Antibody Fv variants against the bacterial copper chaperone PCu(A)C

The starting design was an antibody Fv modelled against strands and adjoining loops of the bacterial copper chaperone PCu(A)C. All structures and binding effects described here were computed, and none was measured in an experiment.

Target sequence: MKTSVVLLFTILLFSGCGDEPKKNPPQKSESDKIKNWARPGVQGQMSGAYFVYKNPLSSADTLISVYSPQAMMTQIHESYTTEDGLAGMREKKEIVVHSDETLVLKQGGLHVMLMNLKKDLSENDSVEVALEFTKAGTVKLKLPVKNNK

Starting design: VH: EVQLVQSGAEVKKPGASVKVSCKASGYTDTFLHVHWVRQAPGQGLEWIGGIKPSSGRAKYRQKFQGRVTMTADTSTSTVYMELSSLRSEDTAVYYCAREVYPDPDGPTPWEITVWGQGTLVTVSS VL: DVQVTQSPSSLSASVGDRVTITCRSSQSLSIEGIIPEFSWYLHKPGKAPQLLIYEVSKRASGVPDRFSGSGSGTDFTLTISSLQPEDFATYYCMQKTFSTATFGQGTKVEIK

Computed backbone of the complex, before any changes:
Amino acid sequence: MKTSVVLLFTILLFSGCGDEPKKNPPQKSESDKIKNWARPGVQGQMSGAYFVYKNPLSSADTLISVYSPQAMMTQIHESYTTEDGLAGMREKKEIVVHSDETLVLKQGGLHVMLMNLKKDLSENDSVEVALEFTKAGTVKLKLPVKNNK
Amino acid sequence: EVQLVQSGAEVKKPGASVKVSCKASGYTDTFLHVHWVRQAPGQGLEWIGGIKPSSGRAKYRQKFQGRVTMTADTSTSTVYMELSSLRSEDTAVYYCAREVYPDPDGPTPWEITVWGQGTLVTVSS
Amino acid sequence: DVQVTQSPSSLSASVGDRVTITCRSSQSLSIEGIIPEFSWYLHKPGKAPQLLIYEVSKRASGVPDRFSGSGSGTDFTLTISSLQPEDFATYYCMQKTFSTATFGQGTKVEIK
Repeated sequence: MKTSVVLLFTILLFSGCGDEPKKNPPQKSESDKIKNWARPGVQGQMSGAYFVYKNPLSSADTLISVYSPQAMMTQIHESYTTEDGLAGMREKKEIVVHSDETLVLKQGGLHVMLMNLKKDLSENDSVEVALEFTKAGTVKLKLPVKNNK
Repeated sequence: EVQLVQSGAEVKKPGASVKVSCKASGYTDTFLHVHWVRQAPGQGLEWIGGIKPSSGRAKYRQKFQGRVTMTADTSTSTVYMELSSLRSEDTAVYYCAREVYPDPDGPTPWEITVWGQGTLVTVSS
Repeated sequence: DVQVTQSPSSLSASVGDRVTITCRSSQSLSIEGIIPEFSWYLHKPGKAPQLLIYEVSKRASGVPDRFSGSGSGTDFTLTISSLQPEDFATYYCMQKTFSTATFGQGTKVEIK
């Protein structure tokens, strides 16, 4: 007959999709948190990177490309939740950063996807990321690889 | 092991234009900037501008704005610098120079480290 | 435009001397999270410029440890702890702000 198994699969899918994979880091003030960092990763796999960037210009600028020599491909993705509560990701090809605005890439929001890593990334390694802006030009960041958070 | 080979010397009259080419041999990455730098006789190094070949986006030193155009042809691994409305003060050796990426196992920094041989441009009436 | 003032414009020195060259920038490099793109180059007539120091204080490959760089904000220094015969050349600092660059005027190091 009909069974609760279908509900269990649905509940498991929702639970699996909705869980953030981690213990949260210790609560700190916003100024104390490490904001510029990258996840560890295995060669050929994916990793993520996070940073903050304040637009130094008196006018808006647009981030149009991201690159890292540690990955075969890099993209900026946005994590989102649908009105139905389902988690998703989408690529952001352009991001406008207004004058005096800080671009924030963080877990659960915007992030750099490092795809097909050229080598393993371990704690104490660094990831370099070049950001291309239409007005400012190219900005190079060095992001420490962190294992715990 | 990237090498940069520039086009040959040019002699130009005032008011003319010159287009210098810079072809990379060996592996190159189109996300790395190529810069143009000149040295006039008895003078120091002067940055003219730079271009990112993958996007074709260029930035120029203000004094050259309106007289210089940098372009890239990624299919031939070649970048170009064209300088117009030439004057005698533009007589110089023109270098292209390329950023290289750090090799995780090697000593190469993510900096301008590879230079072309230089192209002498002489502007004389 | 960023301006970079390099001093001295020339100096005379002997083998074994300690040499110090300074650059001052009109614009600070101290921006949180951004790699400070300040470098030093050696240039000899008929040769391409050679990178000595990058990111303020890091030696490029093959550069002897007698070369050191230091500084922050707007003030930067190249030091050659014991000058060698091959070090007689013209030295340039370069600041790259985003994708634009500015060289200092150069310092010619001559044999006394």

HC and LC denote the binder's heavy and light chains, each numbered sequentially rather than by an antibody scheme. At the centre of the site, HC Trp110 and LC Ile35 lay against target Lys140 and hydrogen-bonded to it through their backbones, while HC Glu99 and LC Glu37 paired with its charge. HC Lys52 and Arg57 formed salt bridges with target Glu132, and HC Phe31 and Tyr101 rested on target Tyr67. HC Lys59 and LC Phe98 reached the target's loops around Ala136. Each candidate was made from the best design so far and compared with it.

1. HC Pro107Asp replaced a CDR-H3 proline that had no persistent contact with the target. Predicted binding was stronger, and the mutation was carried forward. The aspartate found no lasting partner either, so the contacts did not explain the gain. An effect on the loop's flexibility or charge was possible.

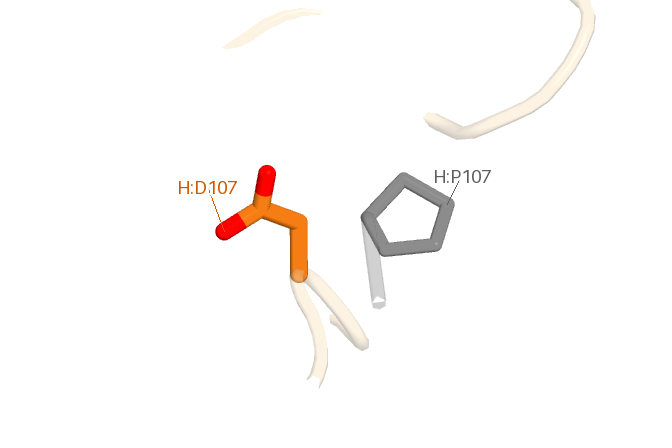
HC Pro107Asp, with the old side chain gray and the new one orange; target residues, blue in the close-ups, were too distant to draw here. The close-ups each come from a single predicted structure, whose polar contacts are dashed; only those that persist from model to model count as bonds in the text.

2. HC Pro102Leu was combined with LC Phe98Ile. The proline, in CDR-H3, had rested on target Pro69, and the phenylalanine, in CDR-L3, on target Pro56, Ala136 and Val139. Predicted binding was far weaker, and both were discarded. No reliable pose emerged. A looser CDR-H3 or a poorly fitting β-branched isoleucine could have been responsible, but the two effects could not be separated.

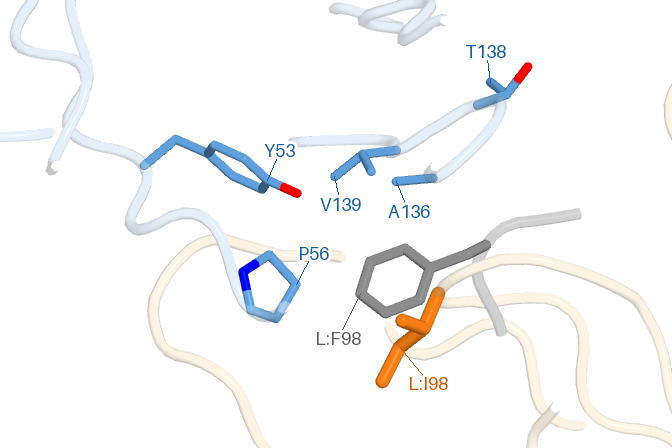
LC Phe98Ile beside target Tyr53, Pro56, Ala136 and Val139.

3. This candidate carried LC Glu37Tyr and LC Ser99Lys. The CDR-L1 glutamate had formed a salt bridge with target Lys140, and the CDR-L3 serine had hydrogen-bonded to the backbone of target Thr138. The pair was expected to hurt greatly and was dropped. The Fv could not be placed with confidence. Removing an acid and adding a base near a target lysine plausibly spoiled the charge match, although added bulk may also have mattered.

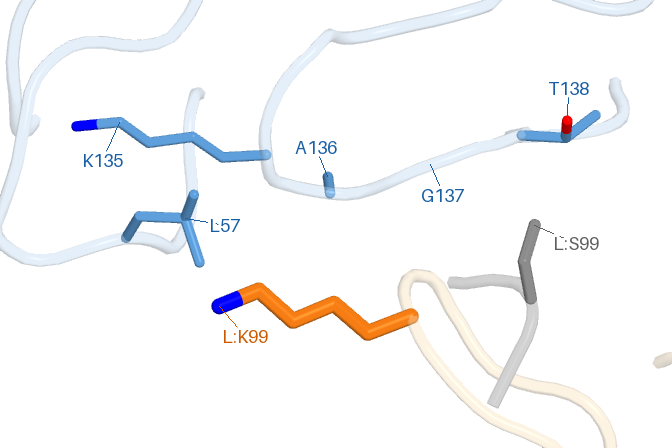
LC Ser99Lys laid onto the earlier pose, near target Lys135, Ala136, Gly137 and Thr138.

4. HC Phe31Met and HC Trp110Arg exchanged two aromatic residues. The CDR-H1 phenylalanine had touched target Tyr67, while the CDR-H3 tryptophan had covered target Pro69, Glu128, Ala130 and Lys140. The candidate was rejected for much weaker predicted binding. Its pose was too uncertain to interpret. A positive charge beside target Lys140 was a reasonable suspect, though this pairing could not establish that.

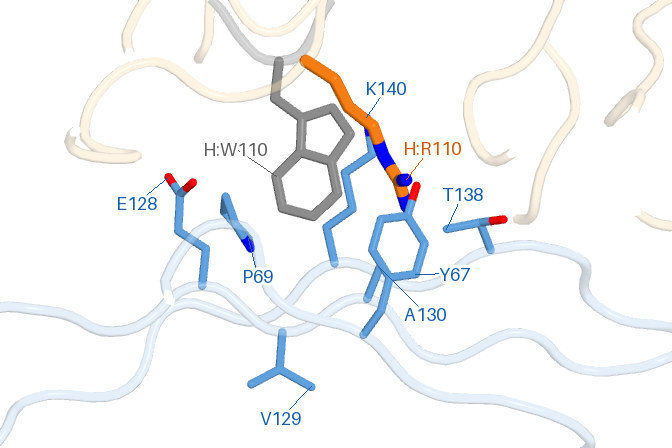
HC Trp110Arg laid onto the earlier pose, among target Pro69, Glu128, Ala130 and Lys140.

5. HC Trp110Gly changed only that tryptophan, which had combined broad packing with a backbone hydrogen bond to target Lys140. Predicted binding weakened, so tryptophan stayed. Glycine merely grazed target Lys140, and HC Tyr101 lost a contact with target Pro69. Although glycine has the same backbone groups, the hydrogen bond disappeared, suggesting that the large ring helped hold the main chain in position.

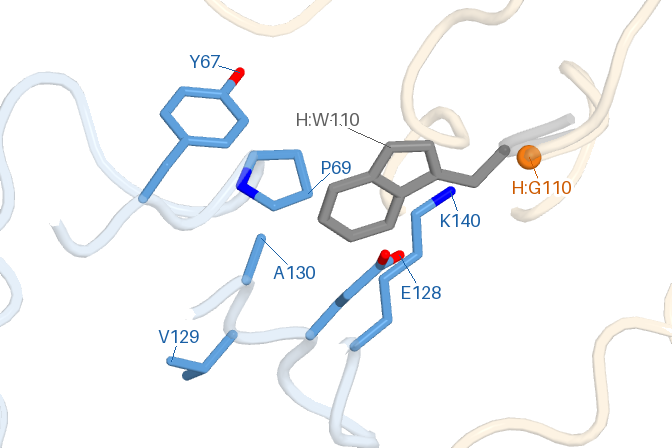
HC Trp110Gly with target Pro69, Glu128, Ala130 and Lys140.

6. HC Pro109Leu altered a CDR-H3 proline with no stable target contact. The mutation was expected to help and joined the best design so far. The pose shifted, and leucine lay against target Tyr67, Pro69, Glu128, Ala130 and Lys140, with a backbone hydrogen bond to Glu128. The HC Asp107 backbone also bonded to target Gln70. In exchange, HC Glu99, Tyr101 and Trp110 lost their respective contacts with target Lys140, Pro69 and Glu128. Leucine offers both a projecting hydrophobic side chain and the backbone NH that proline lacks, which probably outweighed those losses.

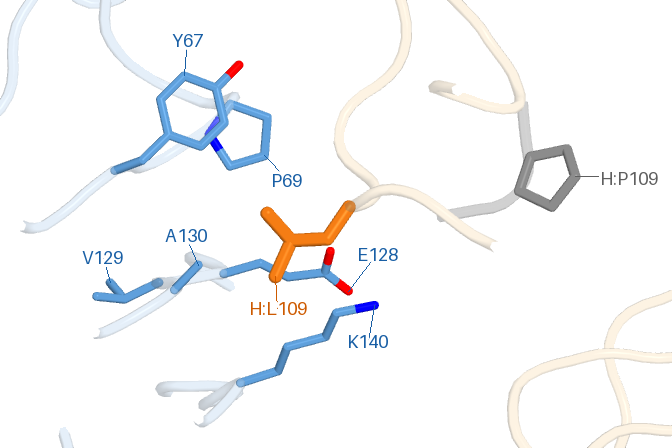
HC Pro109Leu, with the old binder laid onto the new pose, beside target Tyr67, Pro69, Glu128, Ala130 and Lys140.

7. HC Trp110Arg was tried alone. In the shifted pose, the tryptophan had contacted target Tyr67, Ala130 and Lys140 and retained its backbone bond. Predicted binding fell sharply, and the mutation was set aside. No dependable pose remained. Arginine was sufficient for the loss in this background, probably because it both removed the ring's packing and brought a like charge toward target Lys140.

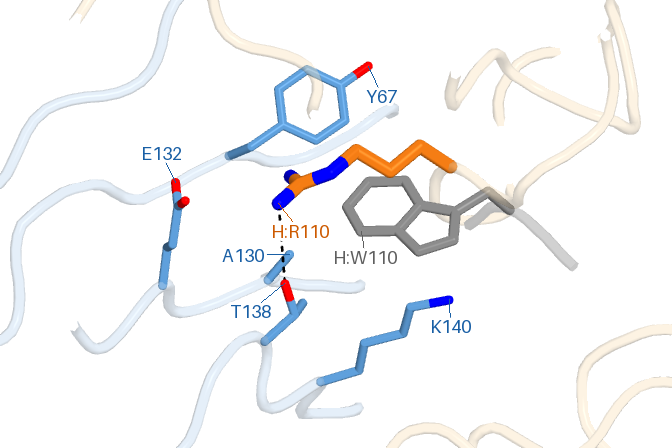
HC Trp110Arg with target Tyr67, Ala130, Glu132, Thr138 and Lys140.

8. HC Trp110Gln was paired with LC Ile35Asp. Both original residues had made backbone hydrogen bonds to target Lys140. The tryptophan also lay on target Tyr67 and Ala130, and the CDR-L1 isoleucine along target Glu128 and Lys140 through Lys142. Together the mutations were expected to hurt severely, and neither was kept. The complex had no trustworthy arrangement. Polar replacements likely stripped hydrophobic cover from the strands, though each one's share was unknown.

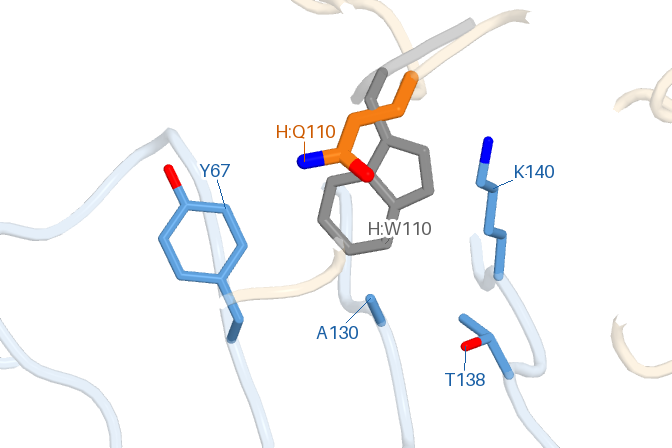
HC Trp110Gln laid onto the earlier pose, near target Tyr67, Ala130, Thr138 and Lys140.

9. HC Thr108Ser removed a methyl group from a CDR-H3 residue that only brushed target Pro69 and Glu128. Predicted binding was essentially unchanged, and threonine was retained. Serine made the same glancing contacts, so the methyl group appeared to contribute little.

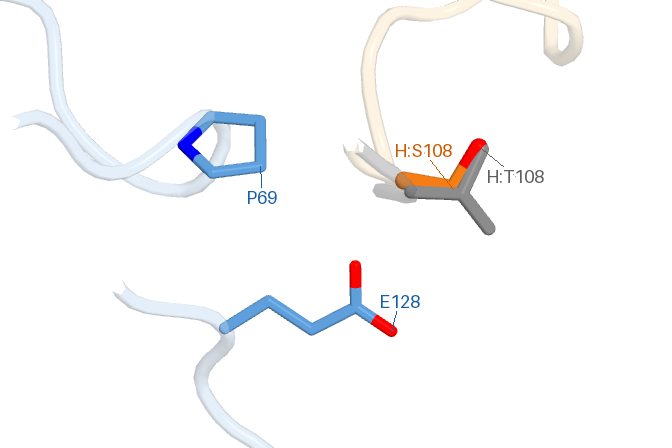
HC Thr108Ser beside target Pro69 and Glu128.

10. LC Ser99Arg replaced the serine that hydrogen-bonded to the backbone of target Thr138. Binding was predicted to be weaker, so serine remained. Arginine lay over target Gly137 and bonded to the backbone of target Lys135 instead, while HC Lys59 lost its bonds to target Lys135 and Ala136. The long cation seemed to compete with the HC for a loop that was already engaged.

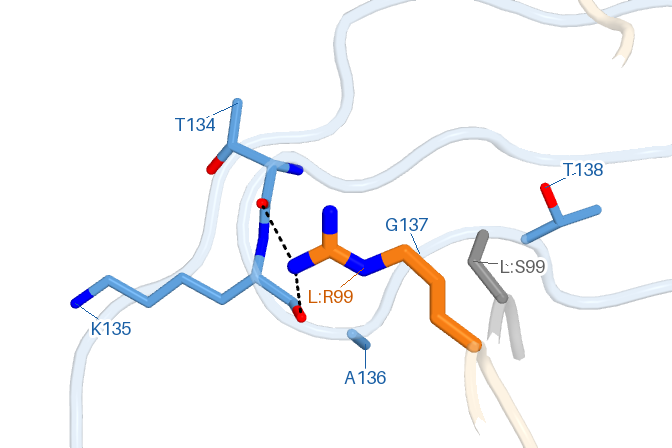
LC Ser99Arg along target Thr134 through Thr138.

11. HC Lys52Arg changed the CDR-H2 lysine that formed a salt bridge with target Glu132. The prediction hardly moved, and the best design so far stood. Arginine preserved the bridge and added some packing on the same glutamate, suggesting that either positive side chain could serve here.

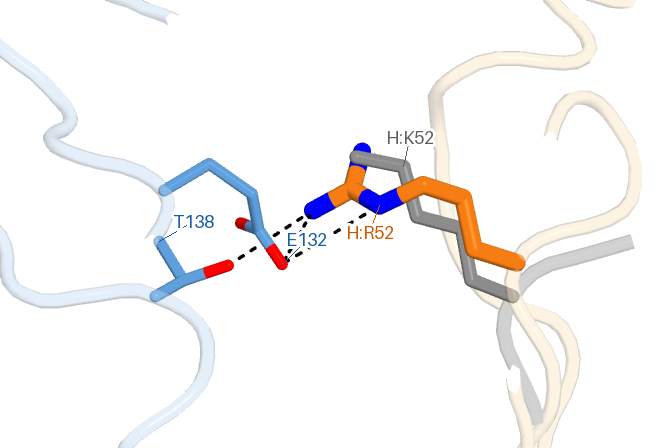
HC Lys52Arg with target Glu132 and Thr138.

12. HC Asp107Asn came with HC Leu109Pro. The aspartate's backbone had bonded to target Gln70, and the leucine had covered the patch around target Pro69 and Ala130 while bonding to Glu128. This candidate had weaker predicted binding and was not adopted. Neither new residue held a steady contact. HC Glu99 regained target Lys140, HC Pro102 met target Pro69, and the HC Pro104 backbone bonded to target Gln70. These gains apparently could not replace the leucine, although the asparagine's effect was not isolated.

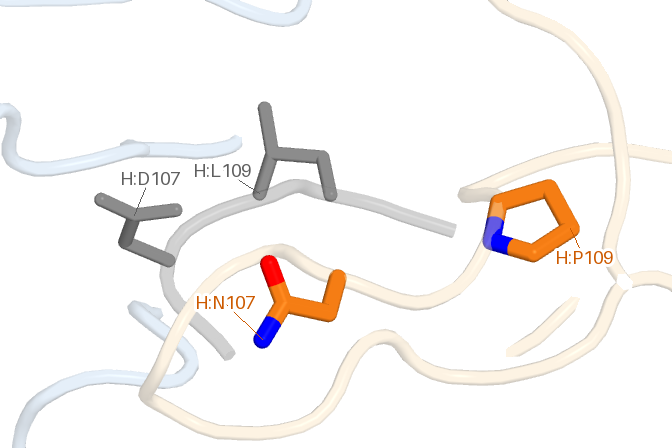
HC Leu109Pro and HC Asp107Asn, with the old binder laid onto the new pose and no target residue near enough to draw.

13. HC Lys59Val and HC Trp110Tyr were made together. The CDR-H2 lysine had hydrogen-bonded to the backbone of target Lys135 and Ala136, and the tryptophan had covered target Tyr67, Ala130 and Lys140. A large loss of predicted binding ruled the pair out. Valine, which has no side-chain donor, scarcely reached target Lys135. Tyrosine kept the backbone bond to target Lys140 but not the packing. Both losses probably counted, and relief of a like-charge approach between LC Lys58 and target Lys142 did not compensate.

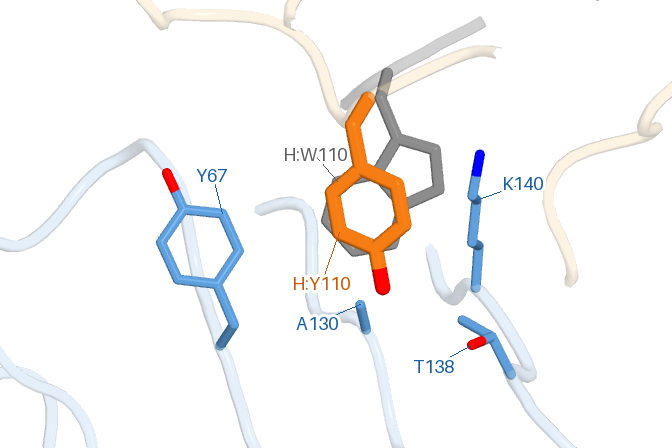
HC Trp110Tyr among target Tyr67, Ala130, Thr138 and Lys140.

14. HC Arg57Asp was combined with LC Ser99Arg. The CDR-H2 arginine had by now come to rest on target Thr134, and the serine still bonded to target Thr138. The combination was expected to hurt and was left behind. Aspartate made only faint contact with target Thr134, and the new arginine lay on target Ala136 and Gly137. LC Lys58 no longer sat close to target Lys142, but HC Lys59 again lost its hydrogen bonds. The resemblance to candidate 10 implicated the LC arginine and left the aspartate's role unclear.

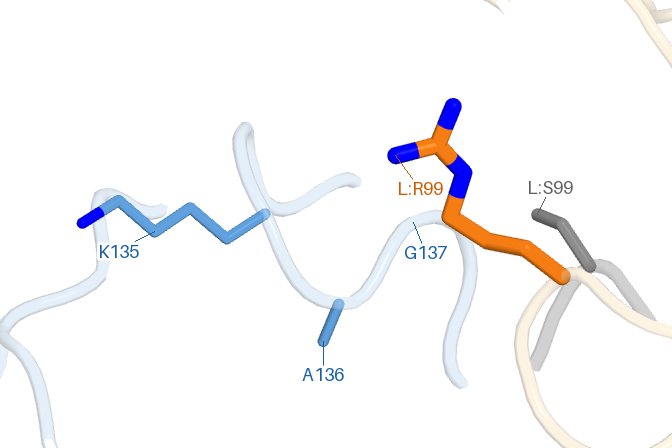
LC Ser99Arg, with the old binder laid onto the new pose, beside target Lys135, Ala136 and Gly137.

15. HC His33Tyr was paired with LC Phe98Leu. The CDR-H1 histidine had only skimmed target Thr138, whereas the phenylalanine had contacted target Pro56, Ala136 and Val139. Predicted binding was stronger, and both mutations were kept. Tyrosine hydrogen-bonded to target Glu132, while leucine retained only the contact with target Pro56. The longer reach of the tyrosine hydroxyl offered a plausible explanation, but neither mutation was tested alone.

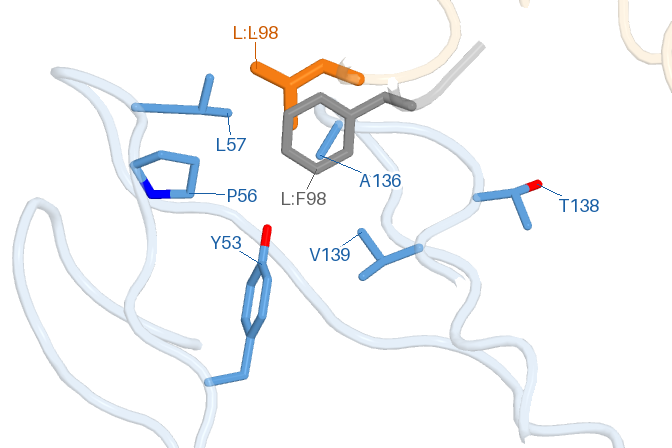
LC Phe98Leu with target Tyr53, Pro56, Ala136 and Val139.

Candidate 15 was the best design overall. It carried HC His33Tyr, HC Pro107Asp, HC Pro109Leu and LC Phe98Leu, and had a confidently modelled interface with far stronger predicted binding than the start.

Final design: VH: EVQLVQSGAEVKKPGASVKVSCKASGYTDTFLYVHWVRQAPGQGLEWIGGIKPSSGRAKYRQKFQGRVTMTADTSTSTVYMELSSLRSEDTAVYYCAREVYPDPDGDTLWEITVWGQGTLVTVSS VL: DVQVTQSPSSLSASVGDRVTITCRSSQSLSIEGIIPEFSWYLHKPGKAPQLLIYEVSKRASGVPDRFSGSGSGTDFTLTISSLQPEDFATYYCMQKTLSTATFGQGTKVEIK

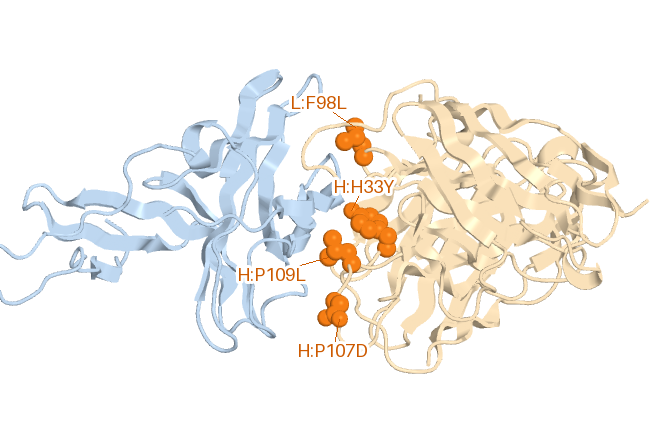
The final complex, with the target pale blue, the binder pale orange and side chains that differ from the start as orange spheres.

The predictions favored hydrophobic cover over the target's strands, secured by backbone hydrogen bonds. HC Leu109 and Trp110 supplied this around target Tyr67, Ala130 and Lys140, and LC Ile35 continued it toward target Lys142. Acids at LC Glu37 and HC Glu111 paired with target Lys140 in the final model, while target Glu132 was met by a positive side chain at HC position 52 and by HC Tyr33. At the target's Lys135 to Thr138 stretch, the favored arrangement was HC Lys59 alongside a small hydrogen-bonding residue at LC position 99. Aspartate was preferred to proline at HC position 107, and leucine was accommodated at LC position 98 in the company of HC Tyr33.

The predictions argued against replacing HC Trp110, placing proline at HC position 109, or putting a long cation at LC position 99. They also cautioned against changing LC Ile35, LC Glu37 or HC Lys59, although that evidence came only from paired mutations.